The nanobody covered a mostly helical surface of a Rap1a immunity protein domain-containing protein from Sphingomonas, where hydrophobic side chains lie among lysines, an arginine and a few other polar residues. All structures and binding outcomes here came from evaluating computer-built complexes, and none was measured.

Target: MKTILMAVALTVTLASPANAAMDVNTFLTKVAALKAKGMRALFSSDIGLLKREAGAAVTQIDAEKKARAKAGQPPLYCSPEGKKMSSDEMIAGLQEIPAAQRGMSLKDGFLRVIARRNPCP

Starting nanobody: QVQLQESGGGLVMTGGSLRLSCAVSGRTSSLDLYAWFRQAPGKEREFVSGMAELFNLTYSADSVKDRFTISRDKTKNTVYLQMNSLKPEDTAVYYCAARNTLRAPDSDYIYEYYYWGQGTQVTVSS

This is the structural model for those sequences.
Amino acid sequence: MKTILMAVALTVTLASPANAAMDVNTFLTKVAALKAKGMRALFSSDIGLLKREAGAAVTQIDAEKKARAKAGQPPLYCSPEGKKMSSDEMIAGLQEIPAAQRGMSLKDGFLRVIARRNPCP
Amino acid sequence: QVQLQESGGGLVMTGGSLRLSCAVSGRTSSLDLYAWFRQAPGKEREFVSGMAELFNLTYSADSVKDRFTISRDKTKNTVYLQMNSLKPEDTAVYYCAARNTLRAPDSDYIYEYYYWGQGTQVTVSS
């Protein structure tokens, strides 16, 4: 005689699939659409969305950088302390990624741009 | 809470220049839009110039677009409005505003999400 309680225990492990991280293509498409709105861009919720996605990507890159340093692994890029990249420079760098490769996550896209422009010796 | 405080207003002759400052303090990490509005006596408050933090996107009303420039100094957390070639029609109380788009979906509910300064008077005499 099988108990219904075993079926209930399995529901604890069922999680909704995590939403996929925004990819480079979607990010660039939304940036272009936002810029095309002119004054109406100031009222678009996409500003907040793009800010959150870019912030998450930077946070993930910073976390990976710290984990590699703690593990004694070589760094993924070598930028001067305090050097910052403007959003325009980042967008231009993402646009240099071939369109066929823009399915990569925004984090990986950001990292590719940073590493290309800040190579390690 | 977010607090905005304008300064730099005053009396100026036609053709003159002023730079308005807006000190932004409090819980500012969620702010992503900054703008200047103005209100002349007997008129509705109108948009002057705005910027999105992301991409340094700026936009100015057509009546001021080649004369007024919005900018921000992140280290001082201060928003500026550089006003050049001032005209008597520019006489108004100027308000600094900031917005958190996380609470402002893409809809007409924007006024509930703006934080406002108390305003600074600009008077342009002939």
């Amino acid at each position: 005689m099988k108990t219904i309680l075993m079926a209930v225990a399995l529901t604890v492990t069922l999680a909704s699939p995590a939403n996929a991280a925004m990819d480079v293509n979607t990010f660039l498409t939304k940036v272009a659409a936002l810029k095309a709105k002119g004054m109406r861009a100031l009222f678009s919720s996409d500003i907040g969305l793009l800010k959150r996605e870019a912030g998450a990507a930077v946070t993930q890159i910073d976390a990976e950088k710290k984990a590699r340093a703690k593990a004694g692994q070589p760094p993924l890029y070598c930028s001067p302390e305090g050097k910052k990249m403007s959003s325009d420079e980042m967008i231009a760098g993402l646009q240099e990624i071939p369109a066929a490769q823009r399915g990569m996550s925004l984090k990986d896209g950001f990292l590719r741009v940073i590493a290309r422009r800040n190579p390690c010796p | 809470q977010v607090q905005l405080q304008e300064s730099g207003g005053g009396l100026v002759m036609t053709g003159g220049s002023l730079r308005l400052s807006c000190a932004v303090s409090g819980r500012t990490s969620s702010l992503d839009l900054y703008a200047w509005f103005r209100q002349a006596p007997g008129k509705e408050r109108e948009f002057v110039s705005g910027m999105a933090e992301l991409f340094n996107l700026t936009y100015s009303a057509d009546s001021v677009k080649d004369r007024f420039t919005i900018s921000r100094d992140k280290t001082k957390n201060t928003v500026y409005l550089q006003m050049n070639s001032l005209k008597p029609e520019d006489t108004a109380v100027y308000y600094c505003a900031a917005r958190n788009t996380l609470r402002a979906p893409d809809s007409d509910y924007i006024y509930e999400y703006y934080y406002w300064g108390q305003g600074t008077q600009v008077t342009v005499s002939s």

Residues are numbered sequentially along each chain, without an antibody numbering scheme. Every swap was in the binder, and each mutant was compared with the baseline, the best design up to that point. The first baseline was the starting nanobody, which could not be placed reliably on the target.

## Mutant 1

Tyr59Phe, in CDR2, made no appreciable difference in silico. Removing the hydroxyl left the binding position unresolved, and the swap was not kept.

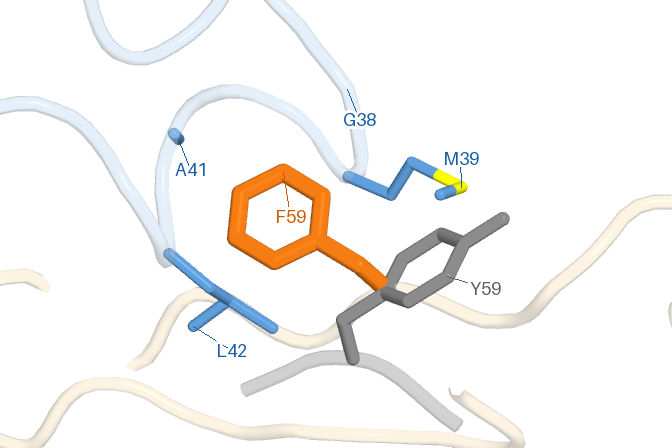
Tyr59Phe with target Gly38, Met39, Ala41 and Leu42; in the close-ups, old side chains are gray, new ones orange and target residues blue. Only one of the repeated predictions is pictured each time, with dashes for its possible hydrogen bonds; only those that persist from model to model count as bonds in the text.

## Mutant 2

The CDR2 pair Leu54Lys and Leu57Val underperformed in silico. One swap added a positive charge and the other shortened a hydrophobic side chain, but with neither design reliably placed, contacts could not explain the loss.

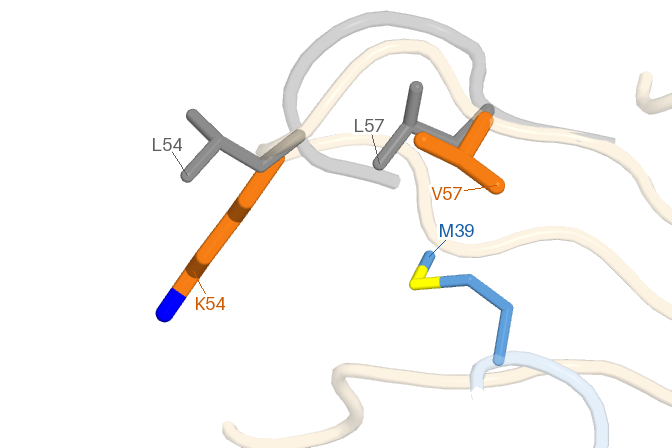
Leu54Lys and Leu57Val with target Met39, the old binder laid onto the new pose.

## Mutant 3

Asp32Val in CDR1, with Arg99Ile and Asp106Val in CDR3, was predicted to weaken binding. Three charges gave way to branched hydrocarbons, yet no trustworthy interface emerged, and the cause remained unclear.

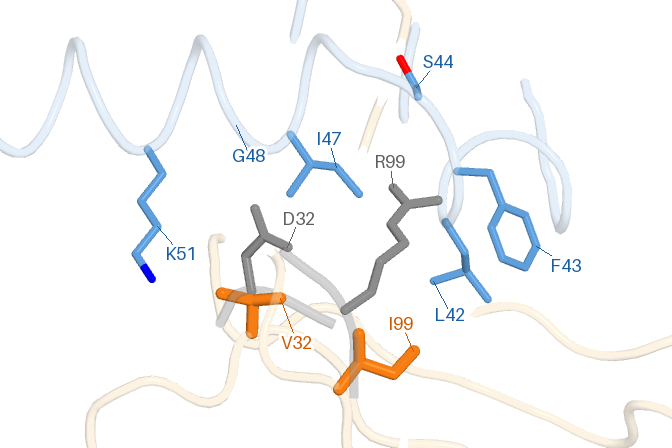
Asp32Val and Arg99Ile with target Leu42, Phe43, Ser44, Ile47, Gly48 and Lys51.

## Mutant 4

Combining Ala52Pro in CDR2 with Arg99Tyr underperformed in silico. Proline restricts the backbone and tyrosine lacks arginine's charge, but the placement was too uncertain to implicate either. The starting nanobody remained the baseline.

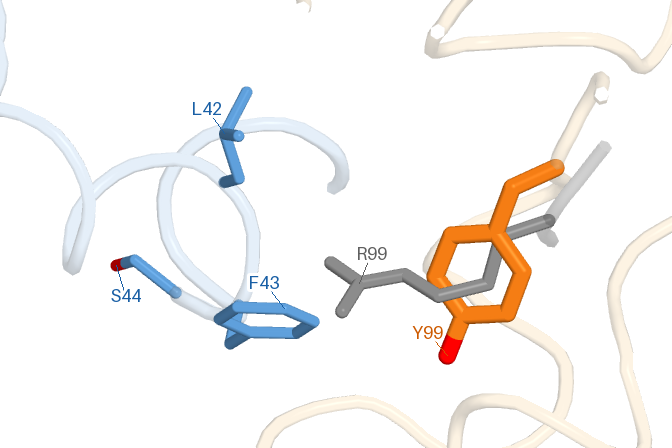
Arg99Tyr with target Leu42, Phe43 and Ser44.

## Mutant 5

Leu54Phe and Asn56Ser, both in CDR2, were predicted to strengthen binding greatly. A well-defined complex appeared for the first time. Phe54 rested against target Leu50, Lys51 and Ala54, while Ser56 only grazed target Ser87 and Asp88.

A broad ring can cover both aliphatic residues and the hydrocarbon stem of a lysine, which made Phe54 the likelier contributor, although this pair could not separate the effects. The mutant became the baseline.

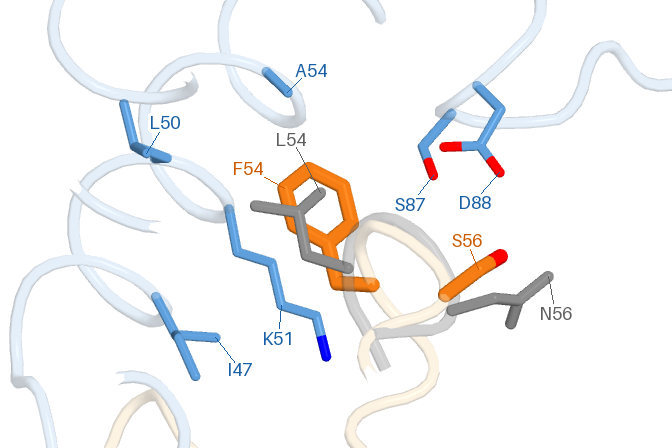
Leu54Phe and Asn56Ser with target Ile47, Leu50, Lys51, Ala54, Ser87 and Asp88.

## Mutant 6

With Leu31Ile in CDR1, the reversion Ser56Asn and Tyr109Gly in CDR3, the nanobody outperformed the baseline in silico. Asn56 hydrogen-bonded to target Asp88, plausibly because its amide reached farther than serine's hydroxyl. Ile31 formed a backbone hydrogen bond to target Lys51, where Leu31 had made no lasting contact. Position 109 had no persistent target contact in either form.

Elsewhere, binder Ser29 gained a backbone hydrogen bond to target Lys51, and binder Asp32 and Ala52 settled against target Ile47. Three binder contacts disappeared: the Asp32 salt bridge to Lys51, Phe54's contact with Leu50, and Phe55's backbone hydrogen bond to Ser87. All three swaps were carried forward, their individual shares unknown.

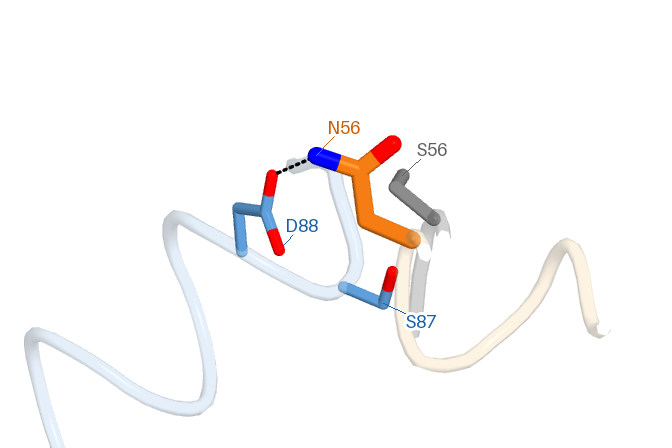
Ser56Asn with target Ser87 and Asp88.

## Mutant 7

Leu57Phe and the CDR3 swap Tyr114Phe together underperformed in silico. Phe57 met target Leu34 and Lys35 just as leucine had, and Phe114 pressed against target Phe43, which tyrosine had only brushed. However, the binder shifted. Its Asp32 left target Ile47 and regained the salt bridge to target Lys51, while its Ser29 and Ile31 lost their backbone hydrogen bonds to that lysine. The disturbance to CDR1 may have outweighed the added aromatic contact.

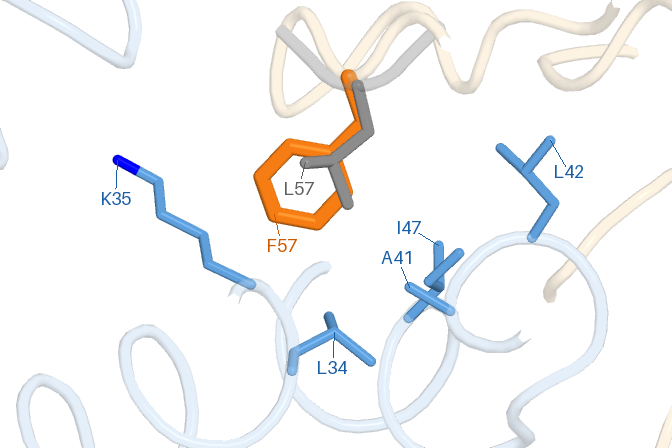
Leu57Phe with target Leu34, Lys35, Ala41, Leu42 and Ile47.

## Mutant 8

On its own, Phe55Thr in CDR2 was predicted to weaken binding sharply. Phe55 had nestled among target Val31, Leu34, Ile47 and Leu50, whereas threonine merely skimmed Val31, Leu50, Ser87, Asp88 and Ile91. The binder moved, and although its Phe54 found target Phe27 and Ile91, its Phe47, Ala52 and Thr101 lost contact with target Phe43, Ile47 and Gly48, respectively. Threonine was probably too small and polar to fill this hydrophobic cluster.

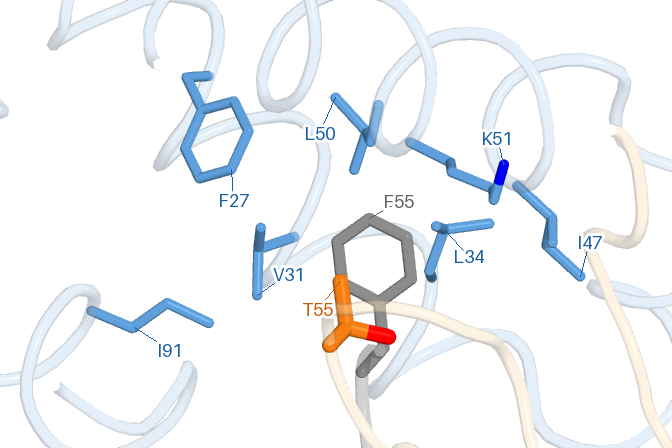
Phe55Thr with target Phe27, Val31, Leu34, Ile47, Leu50, Lys51 and Ile91.

## Mutant 9

Tyr111Val, in CDR3, outperformed the baseline in silico. Neither side chain held a lasting contact with the target, so the interface offered no explanation, though an effect on the loop's shape was possible. Val111 joined the baseline.

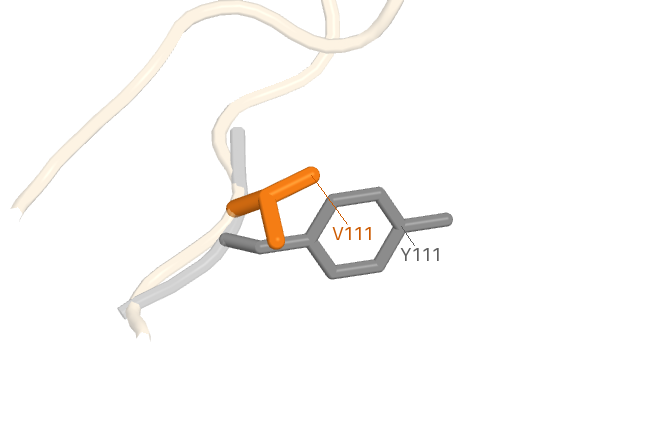
Tyr111Val, with no target residue close enough to be drawn.

## Mutant 10

Tyr59Phe returned alongside the CDR3 swaps Leu102Asp and Glu112Asn, and the trio underperformed badly in silico. Tyr59 had lain against target Gly38, Met39 and Leu42, while Phe59 met Gly38 and Ala41. Faint contacts vanished at position 102, with target Arg52, and at position 112, with target Phe43, Ser44 and Ser45.

The complex also shifted, separating binder Phe47 from target Phe43 and binder Phe54 from target Ser87. Since Tyr59Phe had been neutral alone, albeit in a poorly placed design, the loss could not be pinned on it.

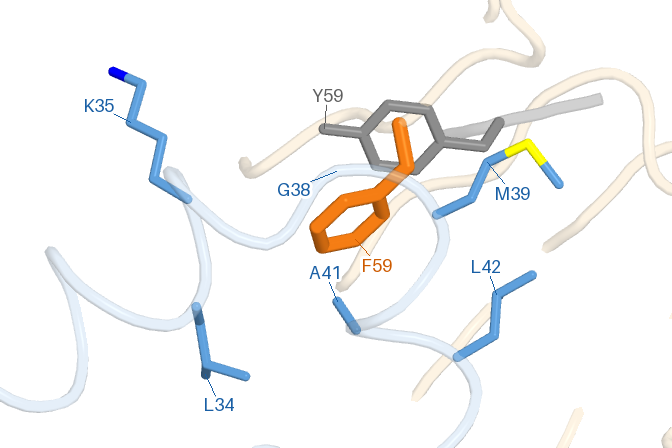
Tyr59Phe with target Leu34, Lys35, Gly38, Met39, Ala41 and Leu42.

## Mutant 11

The single reversion Phe54Leu was predicted to weaken binding severely. Phe54 had lain against target Lys51, Ala54 and Ser87, with a backbone hydrogen bond to Ser87. With leucine, the binder could no longer be placed reliably. This isolated position 54 and suggested that hydrophobicity alone was insufficient without the ring's size and flat face.

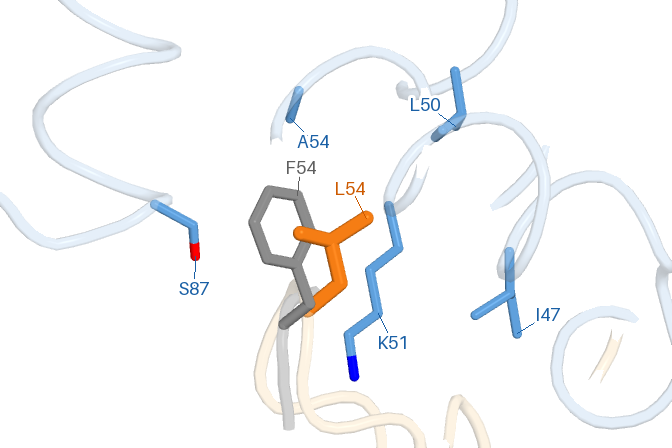
Phe54Leu with target Ile47, Leu50, Lys51, Ala54 and Ser87.

## Mutant 12

Tyr59Val with Arg99Met underperformed by a wide margin in silico. Val59 retained tyrosine's target partners, Gly38, Met39 and Leu42. Arg99, however, had hydrogen-bonded to the backbone of target Leu42, and methionine, lacking a side-chain donor, made no lasting contact. The binder shifted, and its Ser29 and Ile31 again lost their bonds to target Lys51. The missing arginine bond was a plausible cause, but valine may have contributed.

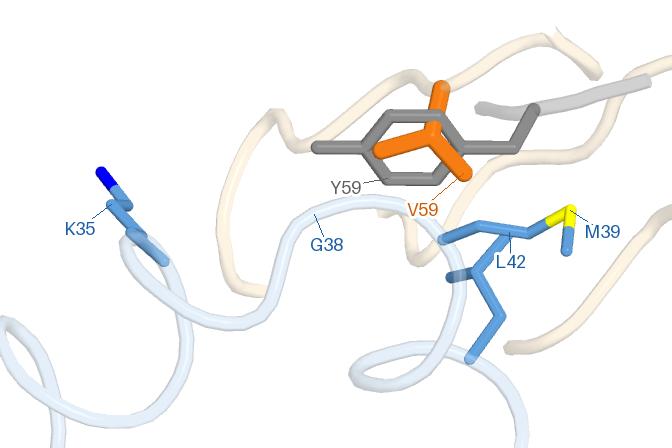
Tyr59Val with target Lys35, Gly38, Met39 and Leu42.

## Mutant 13

Leu33Val in CDR1, paired with Tyr59Ile, was predicted to weaken binding. Val33 kept leucine's contact with target Leu42 and added Ile47, while Ile59 touched the same residues as tyrosine. The binder shifted, bringing its Leu57 against target Leu42 and its Arg99 into a hydrogen bond with the backbone of target Ser44. These gains did not explain the decline, though the smaller side chains may have fitted less snugly.

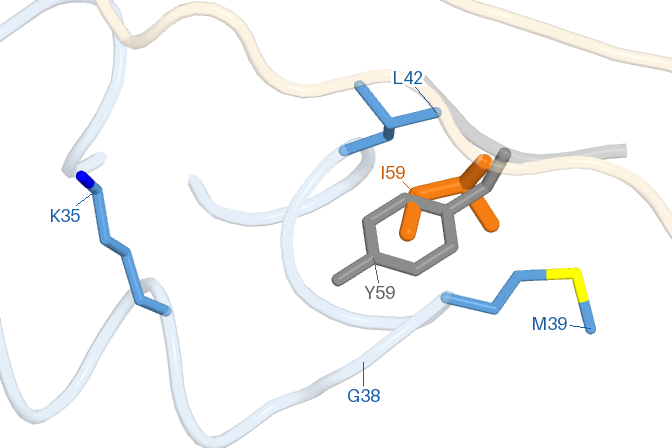
Tyr59Ile with target Lys35, Gly38, Met39 and Leu42.

## Mutant 14

Ser30Asp in CDR1 and Phe54Tyr together outperformed the baseline in silico. Ser30 had only brushed target Lys51, whereas Asp30 lay against target Arg52 and formed a salt bridge with it. Tyr54 preserved the ring's contacts and the backbone hydrogen bond to target Ser87, and binder Thr101 gained contact with target Ser45. The new charge pair offered the simplest explanation, although neither swap was tested alone. Both were kept.

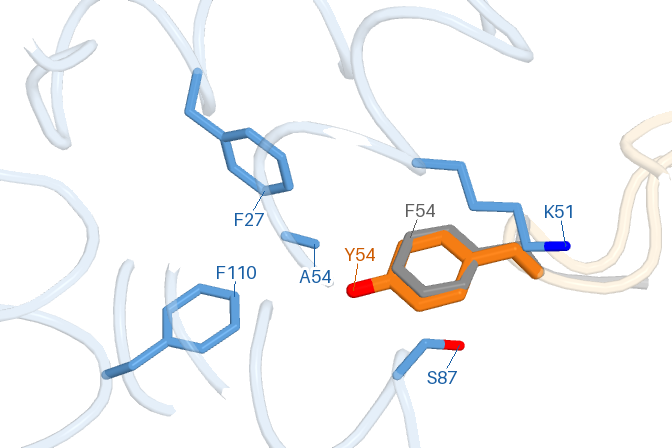
Phe54Tyr with target Phe27, Lys51, Ala54, Ser87 and Phe110.

## Mutant 15

Ser29Asp in CDR1, combined with Phe55Arg, was predicted to weaken binding drastically. In the baseline, Ser29 had a backbone hydrogen bond to target Lys51 and Phe55 occupied the hydrophobic cluster, but the mutant had no dependable placement. Burying arginine's charge there would probably be costly, consistent with the poor result for threonine, though Asp29 could not be cleared.

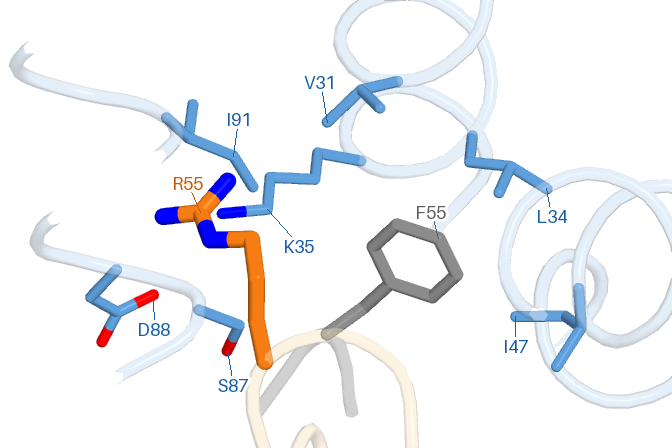
Phe55Arg with target Val31, Leu34, Lys35, Ile47, Ser87, Asp88 and Ile91, the mutant laid onto the earlier design's pose.

## What the predictions favored

Mutant 14 was the best overall, carrying Ser30Asp, Leu31Ile, Leu54Tyr, Tyr109Gly and Tyr111Val. It far outperformed the starting nanobody in silico, and its interface was modelled with confidence.

Final nanobody: QVQLQESGGGLVMTGGSLRLSCAVSGRTSDIDLYAWFRQAPGKEREFVSGMAEYFNLTYSADSVKDRFTISRDKTKNTVYLQMNSLKPEDTAVYYCAARNTLRAPDSDGIVEYYYWGQGTQVTVSS

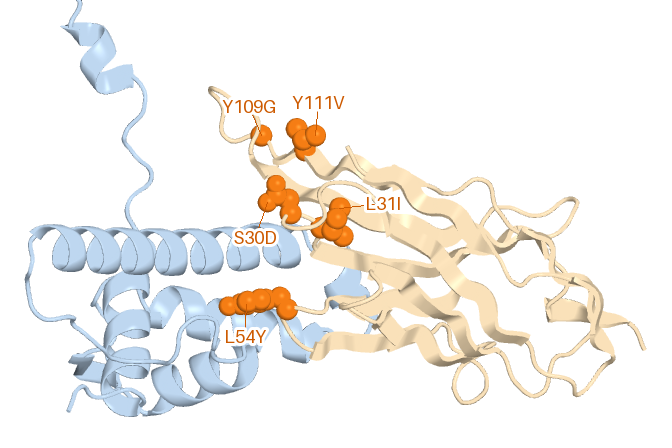
The whole final complex, with the target pale blue, the binder pale orange and side chains that differ from the start as orange spheres.

The predictions most clearly favored two neighboring aromatics in CDR2: Phe or Tyr at 54, against target Lys51, Ala54 and Ser87, and Phe at 55, among target Val31, Leu34, Ile47 and Leu50. Binder Leu33, framework Phe47 and Tyr59 covered the hydrophobic patch around target Leu42, while CDR3 residues Thr101, Arg103 and Ile110 lay against target Leu49.

Around this core, the favored design matched polar partners, on evidence from combined swaps. Binder Asp30 paired with target Arg52, Asn56 with target Asp88, and Arg99 with the backbone of target Leu42. Binder positions 29 and 31 made backbone hydrogen bonds to target Lys51, and Asn100 and Thr101 hydrogen-bonded to target Arg52. Valine was preferred to tyrosine at 111, for reasons the contacts did not reveal.

The predictions argued against leucine at 54 and small polar or charged side chains at 55. More tentatively, they disfavored replacing Arg99, shrinking Tyr59, or adding contacts at the cost of CDR1's backbone bonds to target Lys51.